# Reading a minibinder's interface with an aldolase

Let's begin with a lysine. It sits in a loop just past the end of a helix, and although it carries a long, charged side chain, it is the backbone that hydrogen-bonds to our starting design. This lysine belongs to our target, 2-dehydro-3-deoxyphosphogluconate aldolase from Alphaproteobacteria.

Here is the target: MKNLNFENINVLPILDIEKNVDPEKLIDALIDGKINTVEITLRNDEAFDNIKFIRKKFPDLILGVGTIVNVDQLKRTIDIGADFGISPGFETEIIKYAKENNFSYIPGVSTASEIISCLKFDCKFLKLFPAEPLGGISYLNSLSGPFPDVSFCPTGGINSDNYLSWLSQKNVLCVGGSWIAPKNDNNYDKIKKRALEVLKN

And here is the starting design, an 80-residue minibinder: SAALKMKYDPNDPESERRMKELQRELAEKGIPLSPEELNPENLQRLREAARKNKRYFARALAQKHPDGSTTIYVVLRERR

The predicted pose of the binder on its target:
Amino acid sequence: MKNLNFENINVLPILDIEKNVDPEKLIDALIDGKINTVEITLRNDEAFDNIKFIRKKFPDLILGVGTIVNVDQLKRTIDIGADFGISPGFETEIIKYAKENNFSYIPGVSTASEIISCLKFDCKFLKLFPAEPLGGISYLNSLSGPFPDVSFCPTGGINSDNYLSWLSQKNVLCVGGSWIAPKNDNNYDKIKKRALEVLKN
Amino acid sequence: SAALKMKYDPNDPESERRMKELQRELAEKGIPLSPEELNPENLQRLREAARKNKRYFARALAQKHPDGSTTIYVVLRERR
């Protein structure tokens, strides 16, 4: 069982793997860049096929699946052998299914009410989405008072220019972002370079 | 969790006091560093000490300012 410690990563790369991208070369570039944890989106028809291939080819990769918006997608995520799942929002039946299967799952929230709902399930590590459009770090800091035990993975509008400011906040475990390997980018040398430039602990 | 912040400016005599305070706070958290090891230009020794600490995860980063000063941030979170 892999150690899912999001405090040991700073950036969770969000991968939207398009047809012009070789999934093996993409993951190789990230690993060579000292990144061992990724989130692969469910935004295209090839997503689960790519996730299956990556799981098989890279058994040591900490492999997450994002864009989970219904229980069927979560079930398929578990069946493939992914290490964790993430949603952009909150949905009770997804949380219940994850807990029933002892599966590592990160709910998404945008509001205090959604955080309260997550706390009913003892979920205290949450994706804050979409982080910059909601109000950025000022919005995050407003949430710190009422929810001192909640930790966040802010996602949405985070990039090389602002991610360190997010990482300096006490309730941020890691950030999610796509700038390391943007959609459709098949320049694997540049992907590796950006991965190497990410703050490491 | 805690977020520690220290601005280091080689032209500001208060920088030595702020560095000593950061050093003391880290030692209280089980991350002891000598003055030479707490280096605004290279946080590697801080990161190495933090990786060995059983109580806290620590993230250390530096923001260099146009005026030549540097702000060090250390974000501490209790393990588990």
């Amino acid at each position: 069982m892999k150690n899912l410690n999001f405090e040991n990563i700073n950036v969770l790369p969000i991968l939207d793997i398009e047809k012009n991208v070789d999934p093996e070369k993409l993951i190789d570039a990230l690993i060579d860049g000292k990144i061992n944890t990724v989130e692969i989106t469910l935004r295209n028809d090839e997503a689960f096929d790519n996730i299956k291939f990556i799981r098989k080819k890279f058994p040591d990769l900490i492999l997450g699946v994002g864009t989970i918006v219904n229980v069927d997608q979560l079930k398929r995520t578990i069946d493939i052998g992914a290490d964790f799942g993430i949603s952009p929002g909150f949905e009770t039946e997804i949380i219940k299914y994850a807990k029933e299967n002892n599966f590592s799952y990160i709910p998404g929230v945008s509001t205090a009410s959604e955080i309260i709902s997550c706390l009913k399930f003892d979920c205290k590590f949450l994706k804050l989405f979409p982080a910059e459009p909601l109000g950025g770090i000022s919005y995050l800091n407003s949430l710190s008072g009422p929810f001192p035990d909640v930790s966040f993975c802010p996602t949405g509008g985070i990039n090389s220019d602002n991610y360190l400011s997010w990482l300096s906040q006490k309730n941020v475990l890691c950030v999610g972002g796509s700038w390391i390997a943007p959609k459709n980018d098949n320049n694997y040398d540049k992907i590796k370079k950006r991965a190497l430039e990410v703050l490491k602990n | 969790s805690a977020a520690l912040k220290m601005k280091y400016d080689p032209n500001d005599p208060e920088s030595e006091r702020r560095m000593k305070e950061l050093q003391r706070e880290l030692a209280e958290k089980g991350i002891p560093l000598s003055p030479e090891e707490l280096n605004p230009e290279n946080l590697q020794r801080l990161r190495e000490a933090a990786r060995k600490n059983k109580r806290y995860f620590a993230r250390a980063l530096a923001q260099k300012h146009p005026d030549g000063s540097t702000t060090i941030y250390v974000v501490l979170r209790e393990r588990r």

Every structure I describe, and every gain, loss or tie, is a computational estimate rather than a measurement.

I'll always say when residues belong to the target; the rest are the binder's. Our lysine is target Lys170, and Ser1 and Arg77 bond to its backbone. Arg59 hydrogen-bonds to target Asn10 and the backbone of target Leu167, Val172 and Leu173, while resting against target Asn10, Leu167 and Leu199. Leu61, Tyr73 and Val75 gather around target Ser168.

A script makes each candidate from the running best, initially the starting design. Try guessing as we go.

## Candidate 1: R47Q, R59V, R77E

Arg47, in the second helix, grazes target Leu199 and Lys200. Arg59 and Arg77, on the second and third strands, bond to the target's backbone. Taken as a whole, this variant is predicted to bind far less tightly than the running best. No reliable bound arrangement emerges, perhaps because valine and glutamate side chains cannot donate arginine's hydrogen bonds.

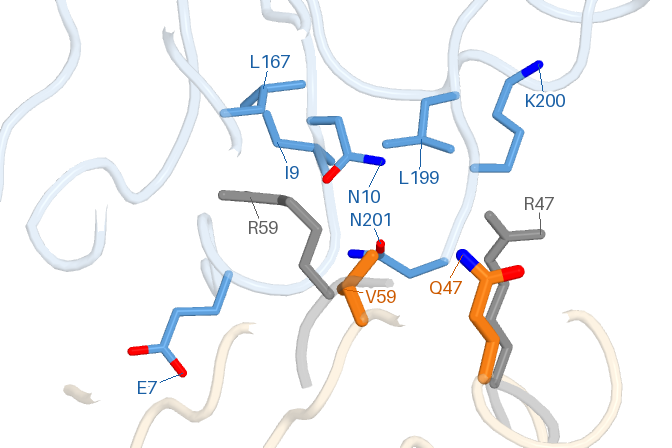
R59V and R47Q overlaid on the earlier pose near target Asn10 and Leu199, with old side chains gray, new ones orange and target residues blue. Throughout, dashed lines are the polar contacts of just the one model drawn; the description keeps to bonds found in a majority of the models.

## Candidate 2: A58I, R59Y, E78A

Alongside the well-connected Arg59, we change two strand residues: Ala58, which brushes target Asn201, and Glu78, which brushes target Glu7. The result: predicted binding deteriorates sharply versus the running best. The binder cannot be placed with confidence. Tyrosine is large, but its single hydroxyl probably cannot reproduce arginine's fan of hydrogen bonds.

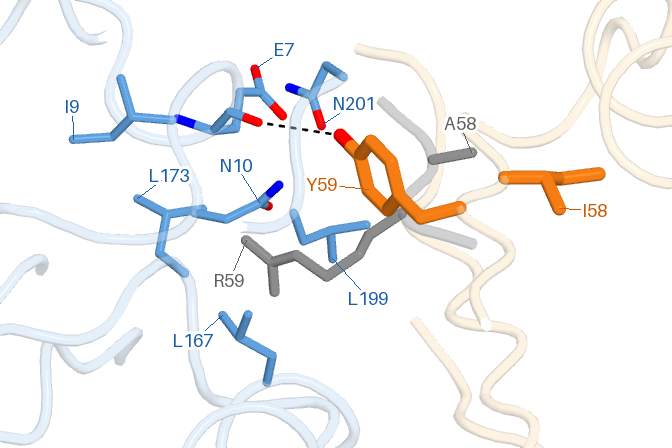
R59Y and A58I with target Asn10, Leu173 and Asn201.

## Candidate 3: F57N, Q63M

Both positions lie on the second strand. Phe57 leans on target Glu7 and Asn8, while Gln63 has no lasting contact. Put simply, the pair is expected to make this binder stick more tightly, and it becomes the running best.

Asn57 now hydrogen-bonds to target Glu7, and Met63 settles against target Leu164 and Ser165. An amide may suit that polar patch better than a ring does, and methionine may extend the interface along the target's helix. We can't divide the credit.

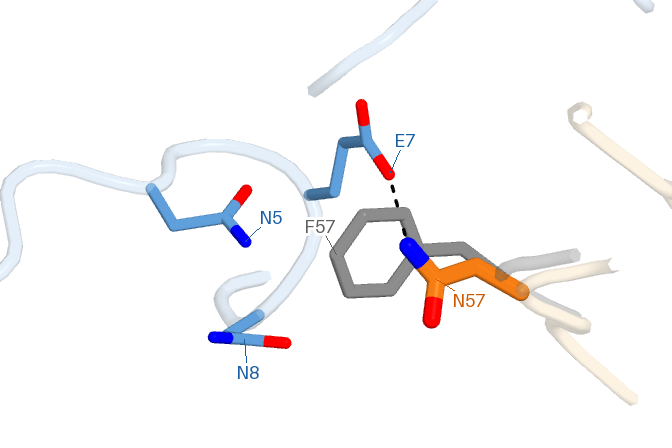
F57N with target Asn5, Glu7 and Asn8.

## Candidate 4: S1T, R47L

Ser1, at the chain's tip, bonds to the backbone of target Lys170, and Arg47 skims the target's last residues. Relative to the running best, these changes make the modelled interaction much weaker. Thr1 touches target Lys170 without the hydrogen bond, and Leu47 finds no steady partner. Such modest losses don't readily explain so large a drop.

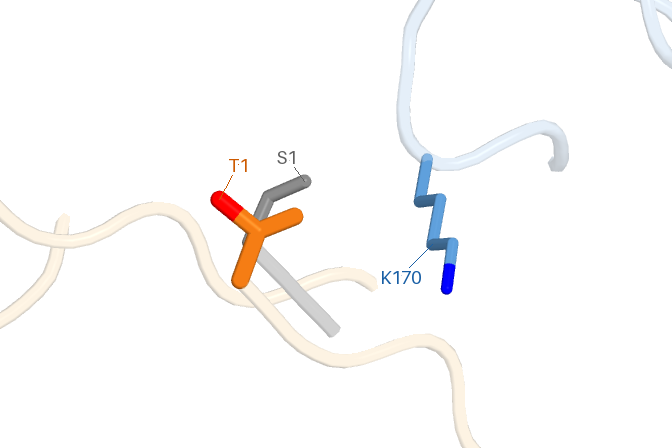
S1T beside target Lys170.

## Candidate 5: A2K, L61V, M63E

Ala2, on the first strand, grazes target Lys170. Leu61 covers target Leu164, Leu167, Ser168 and Leu199, and Met63 meets target Leu164 and Ser165. Predicted binding after these changes deteriorates, so the running best stays.

Lys2 makes no steady contact, Val61 keeps only target Leu164, and Glu63 hardly reaches target Ser165. Elsewhere, Asn57 trades its bond for ones to target Asn8 and the backbone of target Glu7, and Arg51 gains packing against target Asn201. The thinner packing along the helix may outweigh those additions.

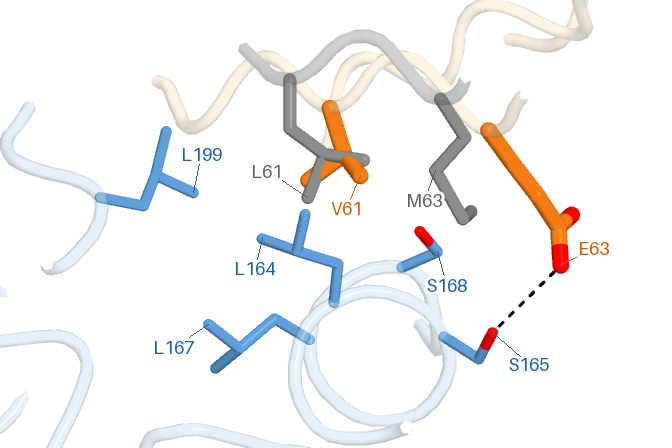
L61V and M63E with target Leu164, Ser165 and Leu167.

## Candidate 6: R51G, A60L, V75M

Arg51, in the second helix, bonds to the backbone of target Asn201. On the strands, Ala60 brushes target Leu199 and Val75 rests on target Ser168. Taken together, the changes are expected to leave binding far looser than in the running best. No dependable complex forms in the prediction. Glycine removes a bonding side chain, and the two bulkier residues may crowd their neighbours.

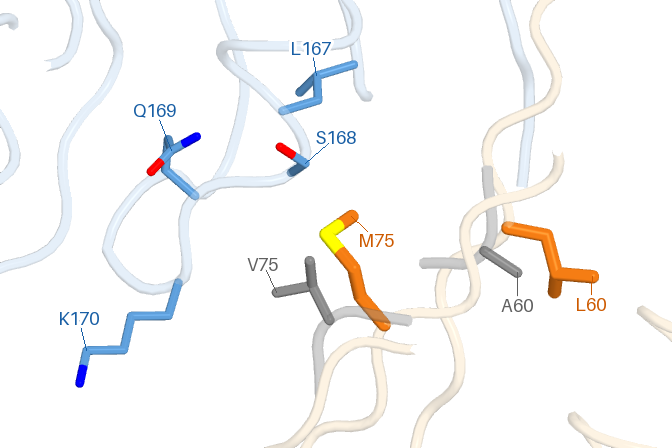
V75M and A60L with target Leu167, Ser168 and Lys170.

## Candidate 7: L61A, E78P

Leu61 sits against the target's leucine patch, whereas Glu78 has no regular partner on the target. The verdict: computed binding falls steeply versus the running best, and the binder's position becomes uncertain. Alanine may be too small to cover the patch, or proline may disrupt the third strand.

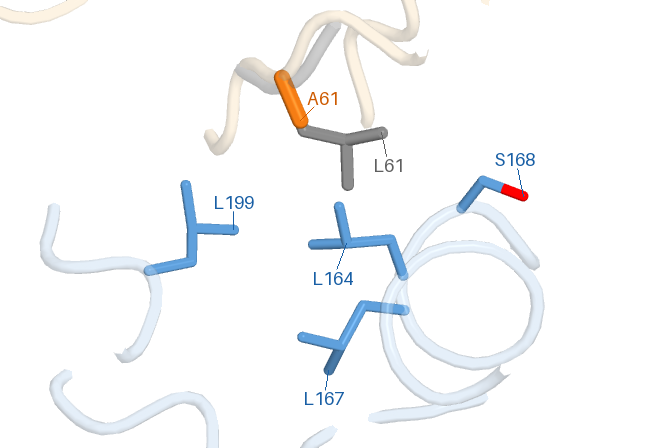
L61A overlaid on the earlier pose, with target Leu164, Leu167 and Leu199.

## Candidate 8: R59Q, R77H

In the running best, both arginines bond to the backbone of target Val172, and Arg77 also lies against target Leu173. Put simply, this binder is predicted to stick far less tightly. We get no trustworthy contacts to inspect. Glutamine and histidine can donate hydrogen bonds, so reach or positive charge may be what is missing.

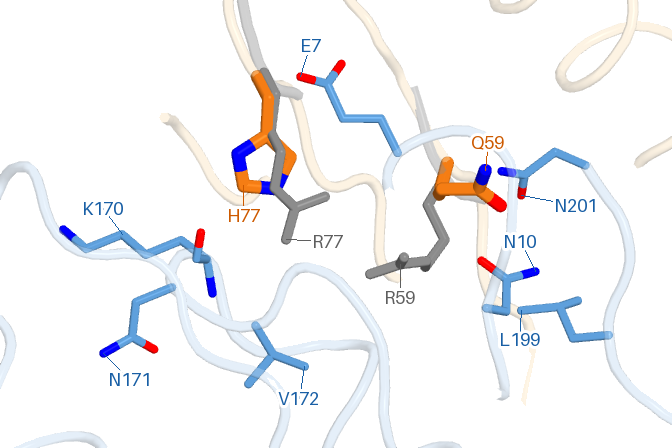
R59Q and R77H overlaid on the earlier pose, with target Asn10, Lys170 and Val172.

## Candidate 9: R59M, A62T, R80Y

Arg59 both packs and hydrogen-bonds. Nearby Ala62 just reaches target Leu164, and the terminal Arg80 just reaches target Glu7. Relative to the running best, the computed interaction is much weaker, with no clear docking position. Methionine offers length without polar donors, which suggests that packing alone is insufficient at position 59.

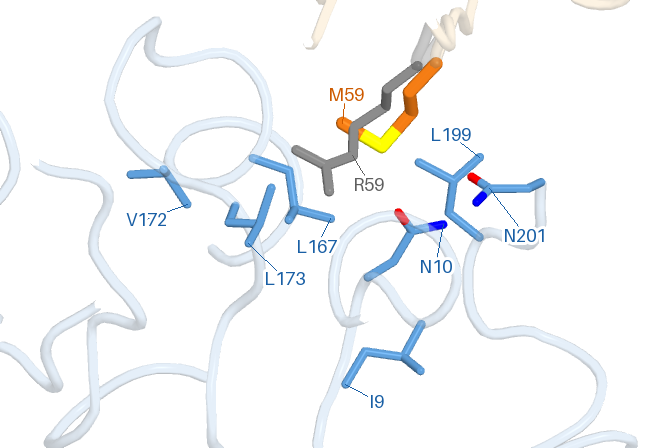
R59M with target Asn10, Leu167, Val172 and Leu173.

## Candidate 10: L61Y, R80K

We return to Leu61 on the leucine patch, and to Arg80, lightly touching target Glu7. Modelled binding after these changes deteriorates greatly, and the complex is left unresolved. Since lysine keeps the terminal charge, I suspect that tyrosine's ring fits poorly, though the pair doesn't isolate it.

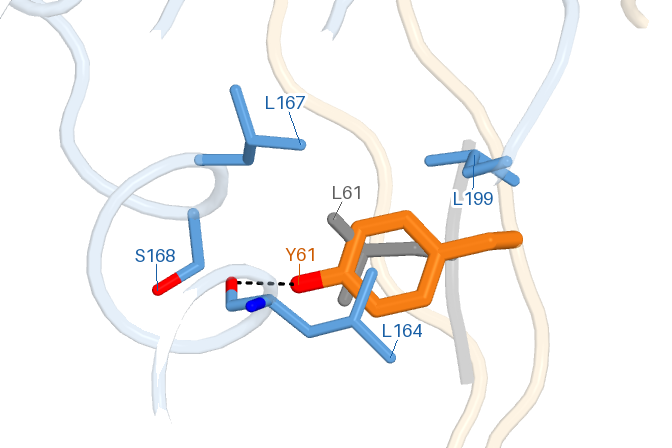
L61Y with target Leu164, Leu167, Ser168 and Leu199.

## Candidate 11: R51H, N57K, R59M

Each original residue makes hydrogen bonds, with partners including target Asn201, Glu7 and Asn10, respectively. Taken as a whole, this variant is predicted to bind far less tightly than the running best. It has no convincing placement. Lysine could in principle pair with target Glu7, but any such benefit seems too small here.

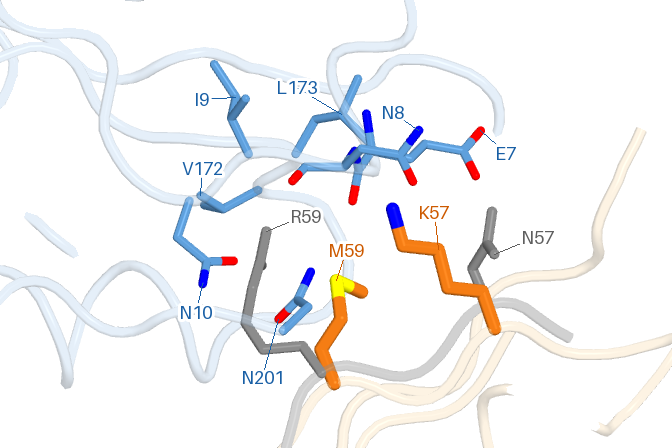
R59M and N57K overlaid on the earlier pose, with target Glu7, Asn8 and Asn10.

## Candidate 12: R51H, R59M, A60P

The same two backbone-binding arginines change, now with Ala60, which grazes target Leu199. The outcome: expected binding drops heavily versus the running best. New contacts can't be assigned. Beyond the loss of the arginines, proline lacks a backbone amide hydrogen and may unsettle the second strand.

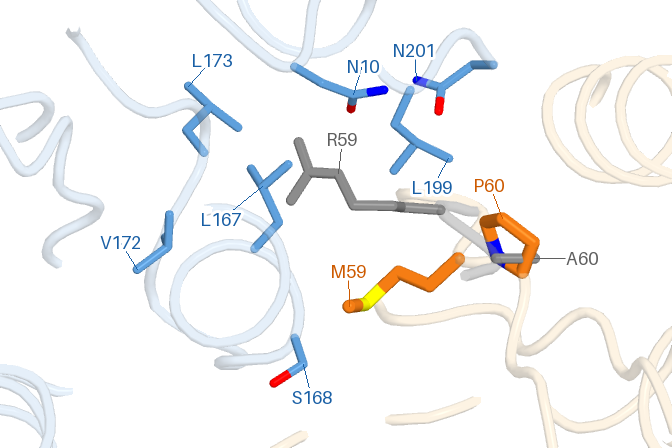
R59M and A60P overlaid on the earlier pose, with target Asn10, Leu167 and Leu199.

## Candidate 13: R59V, V75N, R77Q

Here the strand arginines hold the loop around target Val172, while Val75 contacts target Ser168. Put simply, the changes make the modelled binder stick much less tightly. It finds no definite seat, plausibly because the shorter side chains at 59 and 77 cannot reach the loop's carbonyls.

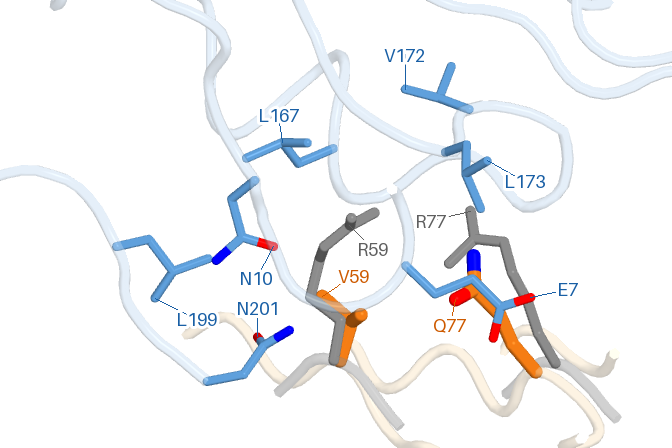
R59V and R77Q overlaid on the earlier pose, with target Asn10, Val172 and Leu173.

## Candidate 14: R51L, R77F

Arg51 and Arg77 bond to the backbone at target Asn201 and Val172, respectively. Relative to the running best, these hydrophobic replacements make the predicted interaction far weaker. The bound geometry is uncertain even with Arg59 intact, so at least one of these other arginines appears to matter too.

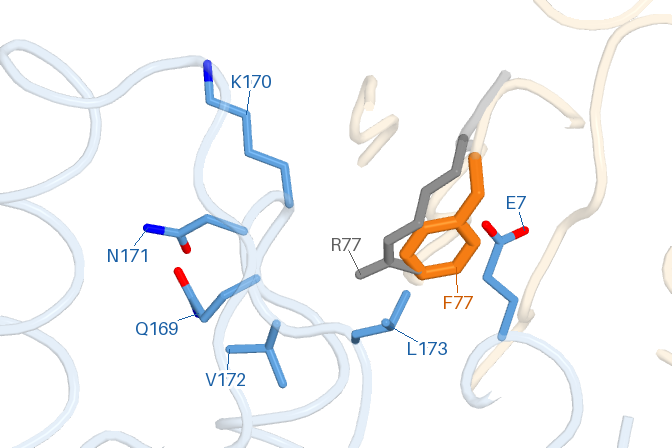
R77F overlaid on the earlier pose, with target Lys170, Val172 and Leu173.

## Candidate 15: L61M, A62F, Y73R

Leu61 covers the leucine patch, Ala62 skims target Leu164, and Tyr73, on the third strand, lies against target Ser168. Computed binding after these changes deteriorates severely. Without a credible complex, we can only guess that longer or bulkier side chains disturb the fit against the target's helix.

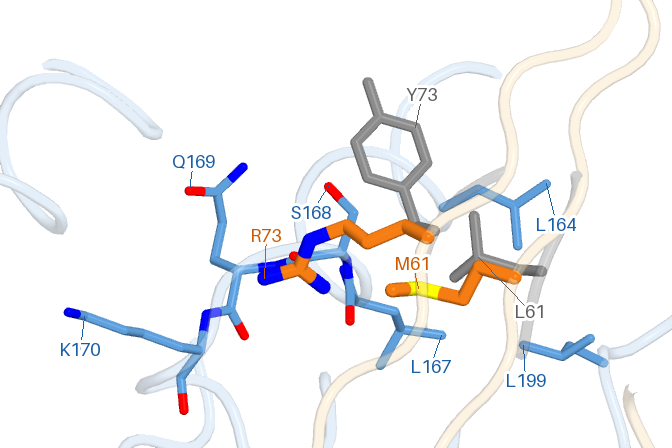
L61M and Y73R overlaid on the earlier pose, with target Leu164, Leu167 and Ser168.

## Candidate 16: L61V, M63E, Y73S

All three face that helix: Leu61 at the leucine patch, Met63 at target Leu164 and Ser165, and Tyr73 at target Ser168. Taken together, they give a variant predicted to bind more tightly than the running best, and we carry all three changes forward.

Val61 contacts target Leu164 and Leu167. Glu63 lies against target Leu164 and Ser165 and hydrogen-bonds to the latter, while Ser73 still meets target Ser168.

Now recall candidate 5, which also has L61V and M63E, but with A2K instead of Y73S. Perhaps the small serine lets the sheet settle closer, or perhaps Lys2 is a liability. Either way, the same two changes fare differently in different company.

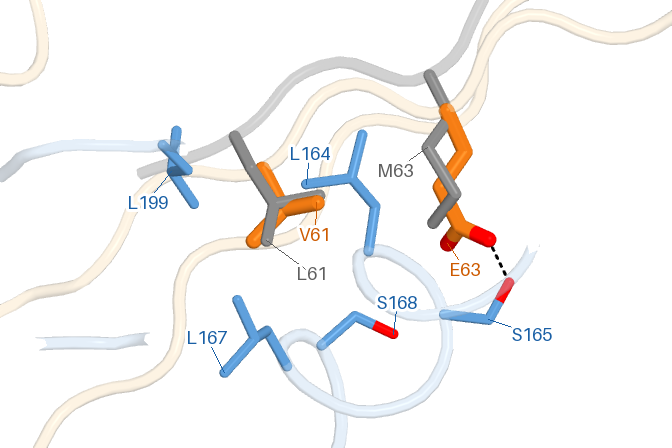
L61V and M63E with target Leu164, Ser165, Leu167 and Ser168.

## Candidate 17: S1G, S15A, P32T

Ser1 bonds to the backbone of target Lys170. Ser15, in the first helix, and Pro32, in a loop, have no sustained target contact. The result: predicted binding holds about steady versus the running best, which we keep.

Gly1 only brushes target Lys170, and the other two remain unengaged. So that hydrogen bond looks dispensable here, and its loss alone is a doubtful explanation for candidate 4.

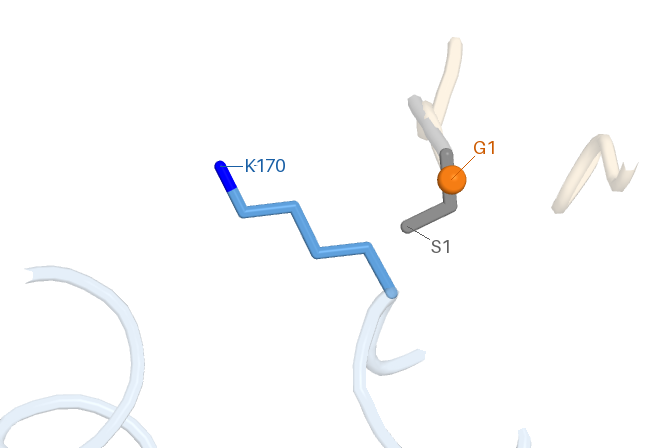
S1G beside target Lys170.

## Candidate 18: K5F, R59S, R77A

Lys5, on the first strand, grazes target Ser168 and Gln169. Arg59 has its usual network, and Arg77 bonds to the backbone of target Lys170 and Val172. Put simply, this binder is expected to stick far less tightly than the running best. No reliable placement appears, probably because serine and alanine cannot span the distance to the target's loop.

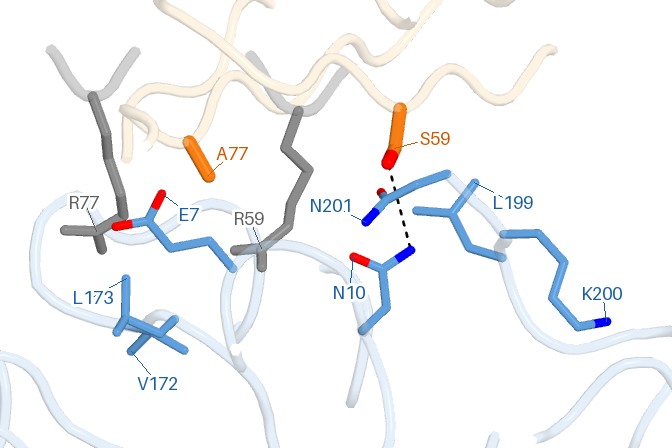
R59S and R77A with target Asn10, Val172 and Leu173.

## What this target asks of a binder

The overall best is candidate 16, carrying F57N, L61V, Q63E and Y73S relative to the start. Its predicted binding is far better than the starting design's, and its interface is modelled with confidence.

Here is its sequence: SAALKMKYDPNDPESERRMKELQRELAEKGIPLSPEELNPENLQRLREAARKNKRYNARAVAEKHPDGSTTISVVLRERR

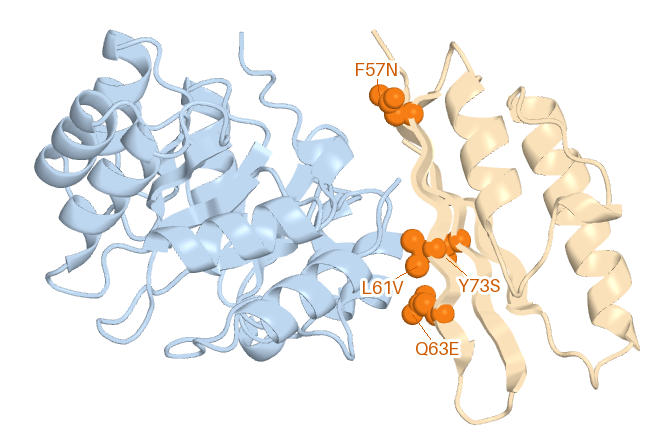
The whole final complex, with the target pale blue, the binder pale orange and side chains that differ from the start as orange spheres.

So what do the predictions favor? First, arginines that reach the target's backbone: Arg59 at target Leu167, Val172 and Leu173, with a further bond to target Asn10; Arg77 at target Lys170 and Val172; and Arg51 at target Asn201. Every candidate replacing any of them fares far worse, although none is changed alone.

Second, they favor a compact face against the target's helix. That means valine or leucine at 61, depending on its company, with valine at 75 and, in the best combination, serine at 73. Position 63 appears to suit a side chain that lies along target Leu164 and Ser165, as glutamate does in that combination. At the other edge, Asn57 offers target Glu7 a polar partner.

Finally, they disfavor combinations that remove those arginines, put alanine, tyrosine or methionine at 61, add bulk at 60 or 62, or place proline in the binding strands.